# Substitutions in a nanobody against an Endozoicomonas TlpA protein

A tryptophan just ahead of a Cys-Gly-Pro-Cys motif marked the site on the target, a TlpA disulfide reductase family protein from Endozoicomonas. Every structure and outcome here came from prediction, and none from measurement.

Target sequence: MTDTQGKGVFLKDDKGRWTVINIWAQWCGPCREEIPELNALASDGKIRILGYDFDDSQGKELIKKARNMGIRFPVVTQSPMVLLETRDPQVLPATMIVNPKGKLIEVLYGPQTKESLEDSVRVLMNKVDENG

Starting nanobody: QVQLVESGGGLVQAGDSLRVSCAGSGFTFSKFPMGWFRQAPGKEREFVASISTYGDTDYADSVRGRFTISRDNAESMMYLQMNSLKPEDTAVYYCAAFLLIFSGGRLTYENTYWGQGTQVTVSS

The predicted pose of the binder on its target:
């Protein structure tokens, strides 16, 4: 898939990072409220953060929406739900946690914080270590 | 801007049929569960019917078997076919598009979009 700047984005991460995909909409108040927390998490560079507009907007409209939301992490233009073979979320905000191999591991509903996502990824990383 | 516009209301006699419509714009229509609500004078707004994104339907007991909800995602339209109308069906009928928003540790309908309503009047 690609981001709003035409840069290629792959769910599998060759740097071994876990990926958090934020499903948002401009009409979703709690989605907007969590964006600063996601921006802060993205700036650490340890967890990859991607955004997707639930309303499937494209082009200039998507760029304007993302700017108005205050998003500072890449926004992808193809549905991650299609690529991950999962249904559209029925509740927003929705947060998809993807492992470094590009596999969907968990979907969280409701606004997240930097700390809540760090904790969630840490727990999931430990489960992988315990099993393997 | 998200907009929902109802049409097709009017005055009919008991036993008649009437179809009301809802046009949606400013959002991806196919991704929203949709519904019809109604409000009679001096009463609270009440649920009439709903339809999921996958076409699953639900109805209030007072209208079950008489009303049929449907949607056309390609045209961004939702319909309510009302058969065997009764005077107690007299109300303003509102279209709703809703998605559950998880806020404050609970699910809410804070992000429900409403139309302005269309009047249905059933005379005896």
């Amino acid at each position: 898939m690609t981001d709003t700047q035409g840069k290629g984005v792959f769910l599998k991460d060759d740097k071994g990072r876990w990926t958090v995909i934020n499903i948002w909409a401009q009409w979703c108040g709690p989605c907007r409220e969590e964006i600063p927390e996601l921006n802060a998490l993205a700036s650490d560079g340890k967890i990859r953060i991607l955004g997707y507009d639930f309303d499937d907007s494209q082009g200039k409209e998507l760029i304007k929406k993302a700017r108005n939301m205050g998003i500072r992490f890449p926004v992808v233009t193809q549905s991650p739900m299609v690529l991950l073979e999962t249904r559209d979320p029925q509740v927003l905000p929705a947060t998809m946690i993807v492992n470094p191999k590009g596999k969907l591991i968990e979907v969280l509903y409701g606004p997240q914080t930097k700390e809540s996502l760090e904790d969630s990824v840490r727990v999931l990383m430990n489960k992988v270590d315990e099993n393997g | 801007q998200v907009q929902l516009v109802e049409s097709g209301g009017g005055l009919v006699q008991a036993g008649d049929s009437l179809r009301v419509s809802c046009a949606g714009s400013g959002f991806t229509f196919s991704k929203f569960p949709m519904g019809w609500f109604r409000q009679a004078p001096g009463k609270e707004r009440e649920f009439v019917a709903s339809i999921s994104t996958y076409g699953d339907t639900d109805y209030a007991d007072s209208v079950r078997g008489r009303f049929t909800i449907s949607r056309d995602n390609a045209e961004s339209m939702m319909y309510l076919q009302m058969n065997s109308l009764k005077p107690e069906d007299t109300a303003v009928y509102y279209c709703a598009a809703f998605l559950l928003i998880f806020s404050g540790g609970r699910l809410t309908y804070e992000n429900t979009y409403w139309g302005q309503g269309t009047q249905v009047t059933v005379s005896s």

Numbering runs sequentially along each chain. The nanobody's CDR3 lay across target Trp27 and made backbone hydrogen bonds with Leu92, while CDR1 met the target's Phe54 and nearby aspartates. Each round altered the best nanobody so far, the baseline.

Round 1. Phenylalanine 102 to arginine was paired with tyrosine 113 to histidine. Phe102 had rested on target Tyr109 and Gly110, and Tyr113 on target Trp27. With these substitutions, predicted binding weakened. No reliable pose emerged, so neither change could be singled out.

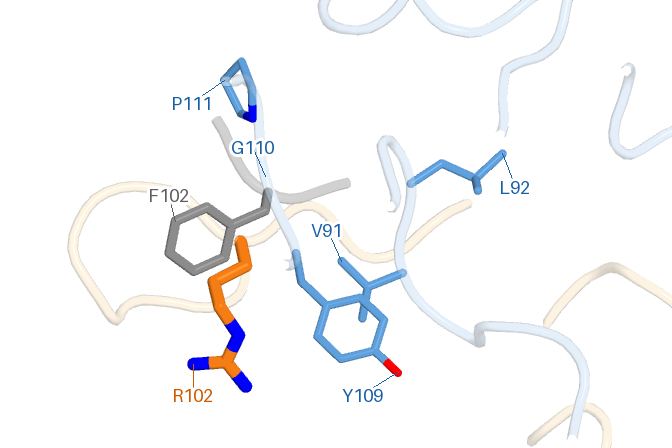
Phenylalanine 102 to arginine near target Tyr109 and Gly110, with the old side chain gray, the new one orange and target residues blue. These views use one predicted model apiece and draw its polar contacts as dashes; the text goes by what most predictions agree on, which may be fewer bonds.

Round 2. Proline 33 to tryptophan accompanied isoleucine 101 to valine. Pro33 had no steady partner, whereas Ile101 touched target Trp27, Cys28, Pro30 and Leu92. By the model's reckoning, the variant was about as good a binder as the baseline, which stayed. Trp33 hydrogen-bonded to target Gln90, but Val101 reached only Cys28 and Pro30, so gain and loss may have cancelled.

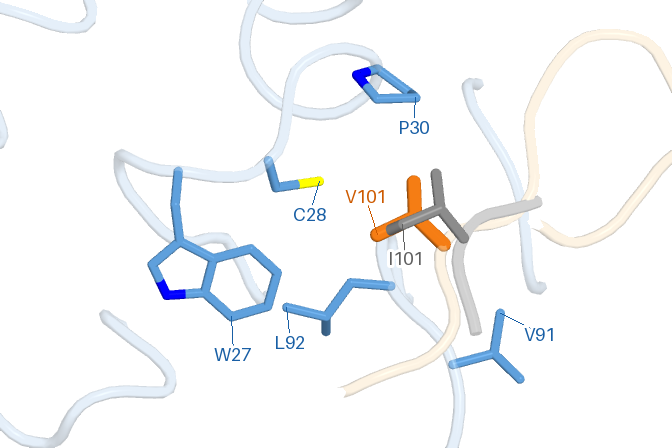
Isoleucine 101 to valine, with target Trp27, Cys28, Pro30 and Leu92.

Round 3. Threonine 28 to valine came with leucine 107 to methionine. The threonine had hydrogen-bonded to the backbone of target Asp55, and the leucine touched target Val91. Against the target, the variant was predicted to perform worse than the baseline. Its placement was uncertain, though valine's lack of a hydroxyl may have contributed.

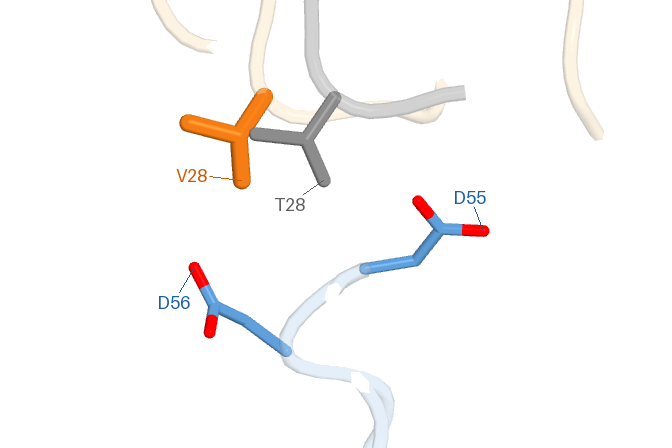
Threonine 28 to valine, beside target Asp55 and Asp56.

Round 4. Leucine 99 to phenylalanine altered a CDR3 residue nestled among target Trp27, Phe54, Gln90 and Leu92. With this substitution, predicted binding improved greatly, setting a new baseline. The ring kept those partners and added Val91, while binder Tyr113 gained a hydrogen bond to target Asp55. A larger, flat side chain probably filled this partly aromatic patch better.

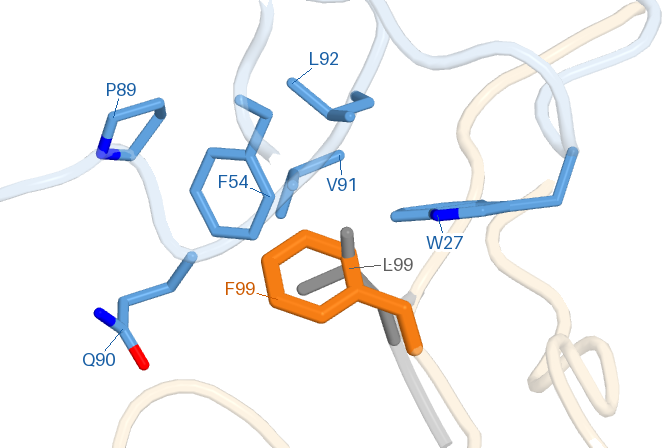
Leucine 99 to phenylalanine, among target Trp27, Phe54, Val91 and Leu92.

Round 5. Phenylalanine 99 to leucine, in that same patch, was combined with tyrosine 113 to phenylalanine. The tyrosine had hydrogen-bonded to target Trp27 and Asp55. The model rated this variant a far weaker binder than the baseline and could not place it confidently. Since the starting design had held a pose with Leu99, the missing hydroxyl probably mattered too.

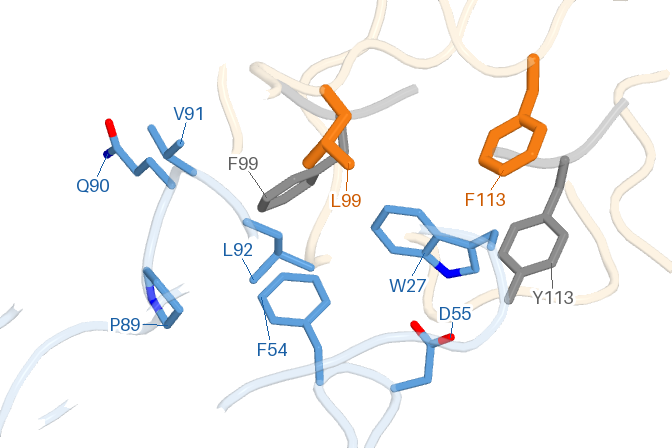
Phenylalanine 99 to leucine and tyrosine 113 to phenylalanine, with target Trp27, Phe54 and Asp55.

Round 6. Leucine 100 to arginine changed a residue that touched target Val91 and paired with the Leu92 backbone. The variant performed worse than the baseline in the prediction. Arginine kept both interactions, but binder Tyr113 lost its bond to target Asp55 and binder Lys31 its packing against Asp88, suggesting an indirect cost.

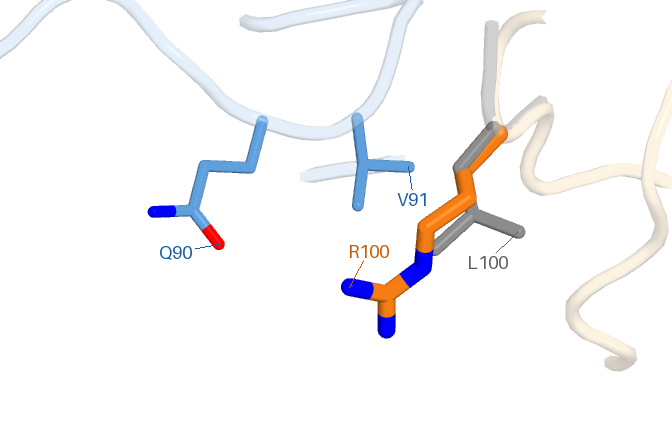
Leucine 100 to arginine, beside target Gln90 and Val91.

Round 7. Phenylalanine 102 to serine was joined by asparagine 111 to valine. The ring had lain against target Tyr109 and Gly110, while Asn111 by now lacked a steady contact. With the pair, modelled binding improved, and both were carried forward. Ser102 kept only the backbone bond to target Leu92 and Val111 found no partner, so the contacts did not explain the gain.

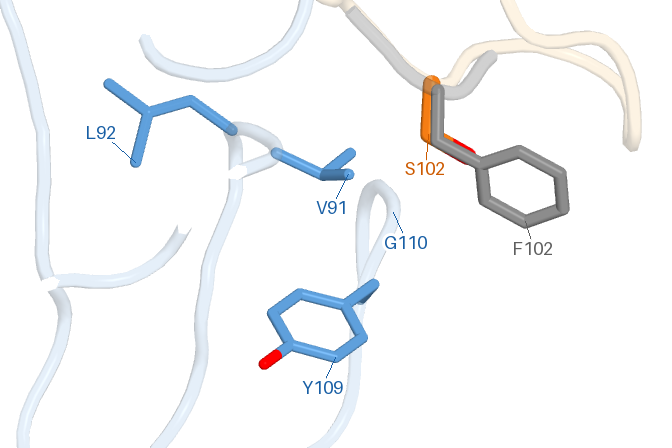
Phenylalanine 102 to serine, with target Leu92, Tyr109 and Gly110.

Round 8. Tyrosine 54 to aspartate in CDR2 accompanied threonine 112 to valine in CDR3. The tyrosine had grazed target Arg87, and the threonine leaned on target Trp27. By the model's reckoning, this was a stronger binder, and it became the baseline. Asp54 formed a salt bridge with Arg87, Val112 stayed on Trp27, and binder Thr53 gained a hydrogen bond to target Gln90. Charge pairing, a greasier neighbour for the indole, or both could have helped.

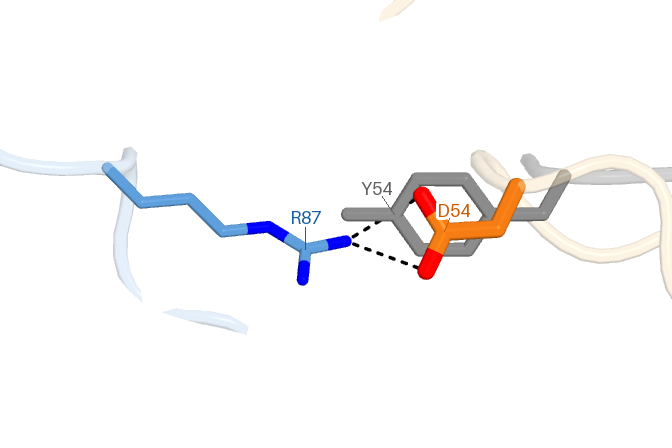
Tyrosine 54 to aspartate, beside target Arg87.

Round 9. Aspartate 58 to asparagine came with serine 103 to glycine. Asp58 had no lasting contact, and Ser103 sat against target Pro30. Against the target, the variant was computed to perform on par with the baseline and was not kept. Asn58 remained unengaged and Gly103 only brushed target Pro30 and Pro111, suggesting the serine's packing counted for little.

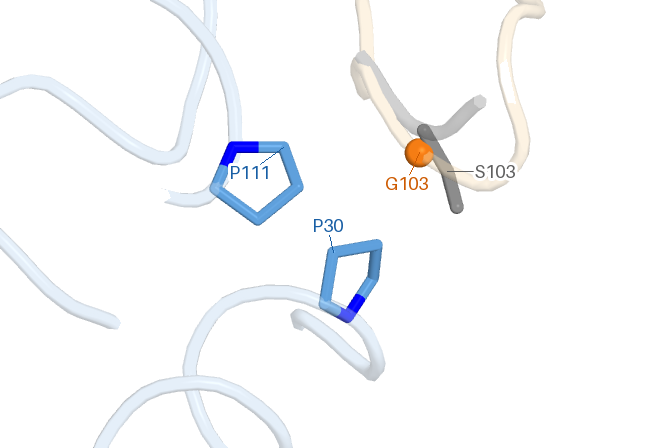
Serine 103 to glycine, with target Pro30 and Pro111.

Round 10. Aspartate 58 to asparagine was tried alone, at that CDR2 position outside the interface. With this substitution, predicted binding held steady, and the baseline stood. Asparagine made no steady contact either, presumably why the charge hardly mattered.

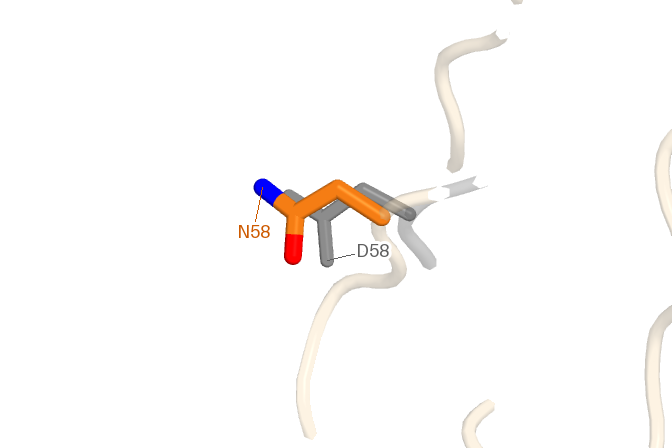
Aspartate 58 to asparagine, with no target residue near enough to draw.

Round 11. Serine 102 to proline was paired with valine 112 to serine. The old residues had bonded to the backbone of target Leu92 and touched target Trp27, respectively. The model judged the variant a far weaker binder than the baseline. Pro102 met target Pro111 but lost the backbone bond, and the salt bridge to target Arg87 disappeared. Proline's lack of an amide hydrogen was a plausible cause, though Ser112 also put a polar group against Trp27.

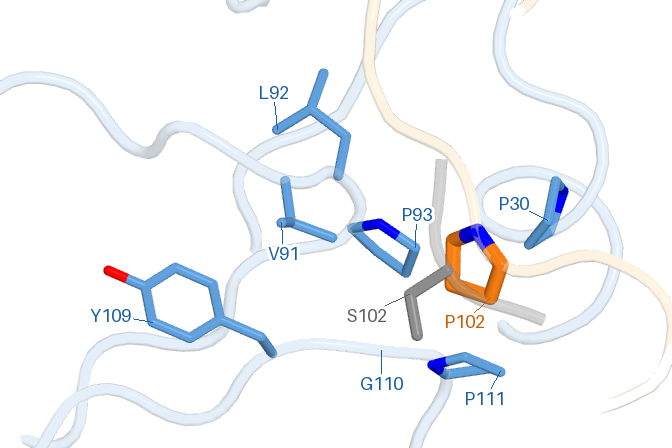
Serine 102 to proline, near target Leu92 and Pro111.

Round 12. Serine 103 to glycine, now alone, removed the side chain lying on target Pro30. In the prediction, the variant performed on par with the baseline, which was retained. Glycine again skimmed target Pro30 and Pro111, so this side chain appeared dispensable.

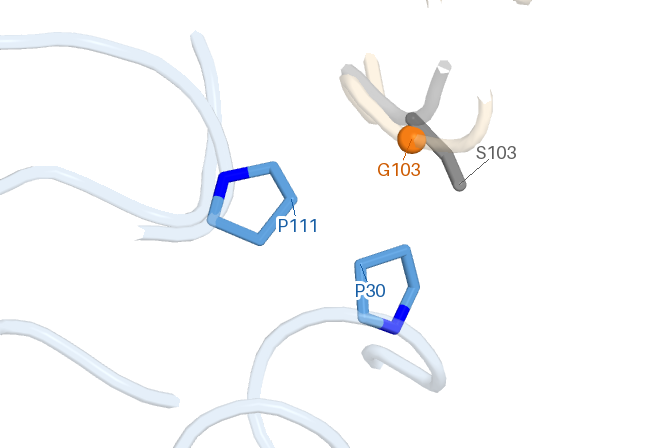
Serine 103 to glycine, beside target Pro30 and Pro111.

Round 13. Phenylalanine 99 to alanine accompanied serine 102 to leucine. The ring had spanned target Trp27, Phe54 and Gln90 through Leu92, and the serine bonded to the Leu92 backbone. With both substitutions, predicted binding weakened sharply. Ala99 reached only Trp27, while Leu102 kept the backbone bond and picked up target Tyr109 and Gly110. That packing apparently could not replace the ring.

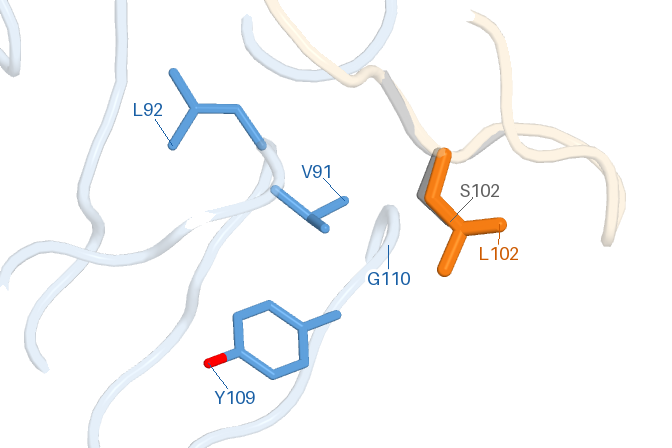
Serine 102 to leucine, with target Leu92, Tyr109 and Gly110.

Round 14. Phenylalanine 99 to alanine was next combined with tyrosine 113 to leucine. Both rings had touched target Trp27, and the tyrosine also bonded to target Asp55. By the model's reckoning, this was a far weaker binder than the baseline. Ala99 retained only Trp27 and Leu113 had no steady contact, probably leaving the aromatic patch poorly covered.

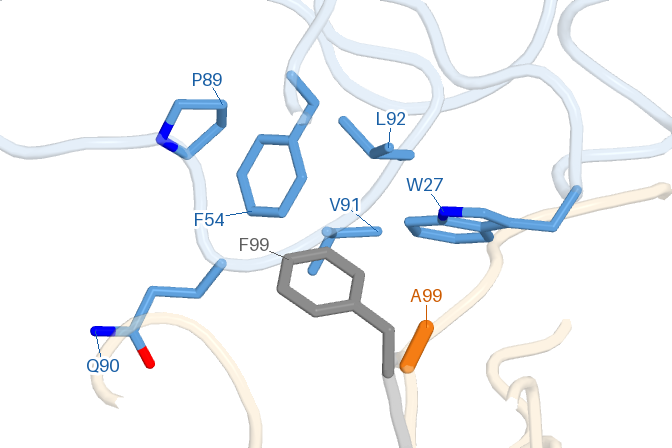
Phenylalanine 99 to alanine, among target Trp27, Phe54 and Leu92.

Round 15. Phenylalanine 32 to glutamate changed a CDR1 residue resting on target Trp27 and Phe54. Against the target, the variant was predicted to perform far worse than the baseline. No dependable pose resulted, plausibly because a carboxylate is costly to bury against two aromatic rings.

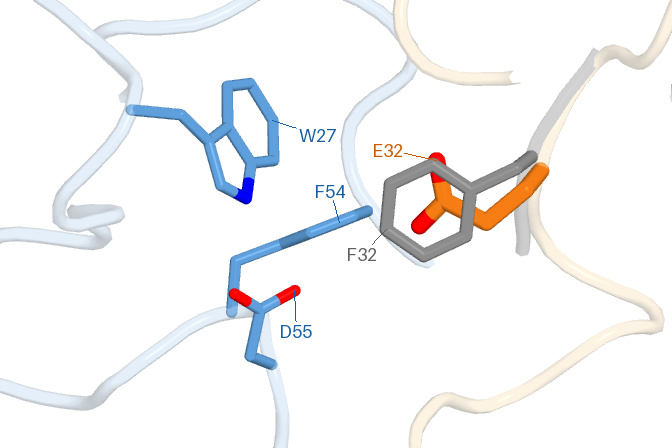
Phenylalanine 32 to glutamate, laid onto the earlier design's pose, with target Trp27, Phe54 and Asp55.

Round 16. Phenylalanine 32 to tyrosine added a hydroxyl to the same ring on target Trp27 and Phe54. With it, computed binding held steady, leaving the baseline unchanged. Tyr32 kept the packing and hydrogen-bonded to target Trp27 and Asp55. Losses elsewhere, including binder Thr53's bond to target Gln90, may have offset this.

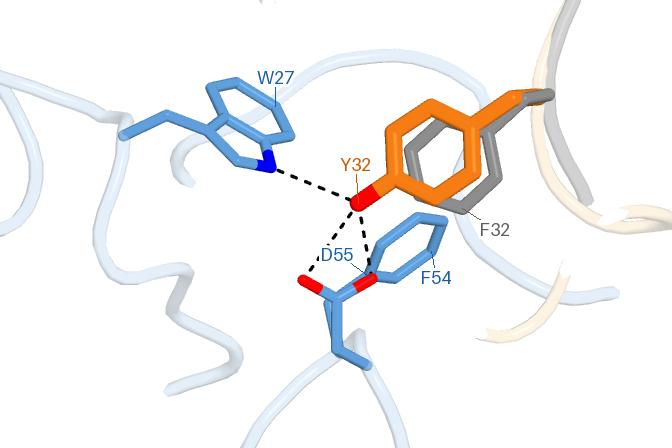
Phenylalanine 32 to tyrosine, with target Trp27, Phe54 and Asp55.

Round 17. Lysine 31 to arginine came with isoleucine 101 to phenylalanine. The lysine had touched target Phe54 and Asp88 and salt-bridged Asp56, while the isoleucine covered target Trp27, Cys28 and Pro30. The model rated the variant a weaker binder than the baseline. Yet Arg31 added a salt bridge to Asp88 and Phe101 reached target Leu92, so the contacts left the decline unexplained.

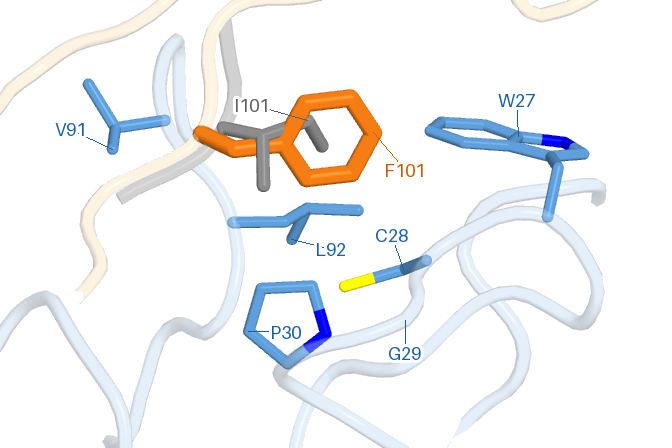
Isoleucine 101 to phenylalanine, with target Trp27, Cys28, Pro30 and Leu92.

The best design was that of round 8, predicted to bind far better than the start. It carried tyrosine 54 to aspartate, leucine 99 to phenylalanine, phenylalanine 102 to serine, asparagine 111 to valine and threonine 112 to valine.

Final nanobody: QVQLVESGGGLVQAGDSLRVSCAGSGFTFSKFPMGWFRQAPGKEREFVASISTDGDTDYADSVRGRFTISRDNAESMMYLQMNSLKPEDTAVYYCAAFFLISSGGRLTYEVVYWGQGTQVTVSS

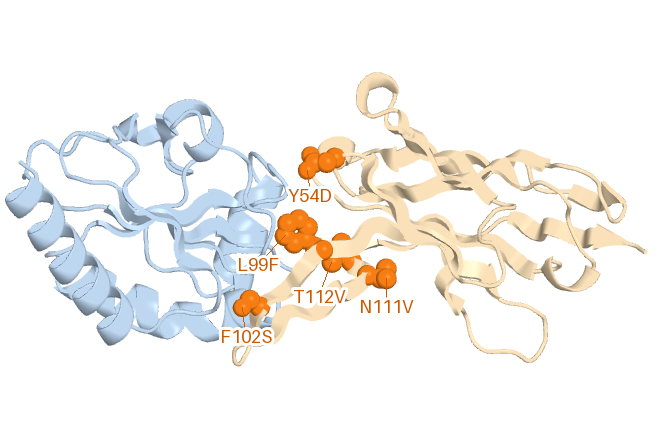
The final complex, with the target pale blue, the binder pale orange and side chains that differ from the start as orange spheres.

Above all, the predictions favored aromatic rings around target Trp27 and Phe54: phenylalanine at binder position 99, phenylalanine or tyrosine at 32, and tyrosine at 113, within hydrogen-bonding reach of target Asp55. They also favored backbone pairing between binder positions 100 and 102 and target Leu92, with leucine at 100 and no need for bulk at 102. The best model paired binder Lys31 with target Asp56 and binder Asp54 with target Arg87, though Asp54's benefit was never separated from Val112's. The predictions argued against a smaller residue at binder position 99, glutamate at 32 and arginine at 100 and, less certainly, against proline at 102 or enlarging 31 and 101 together.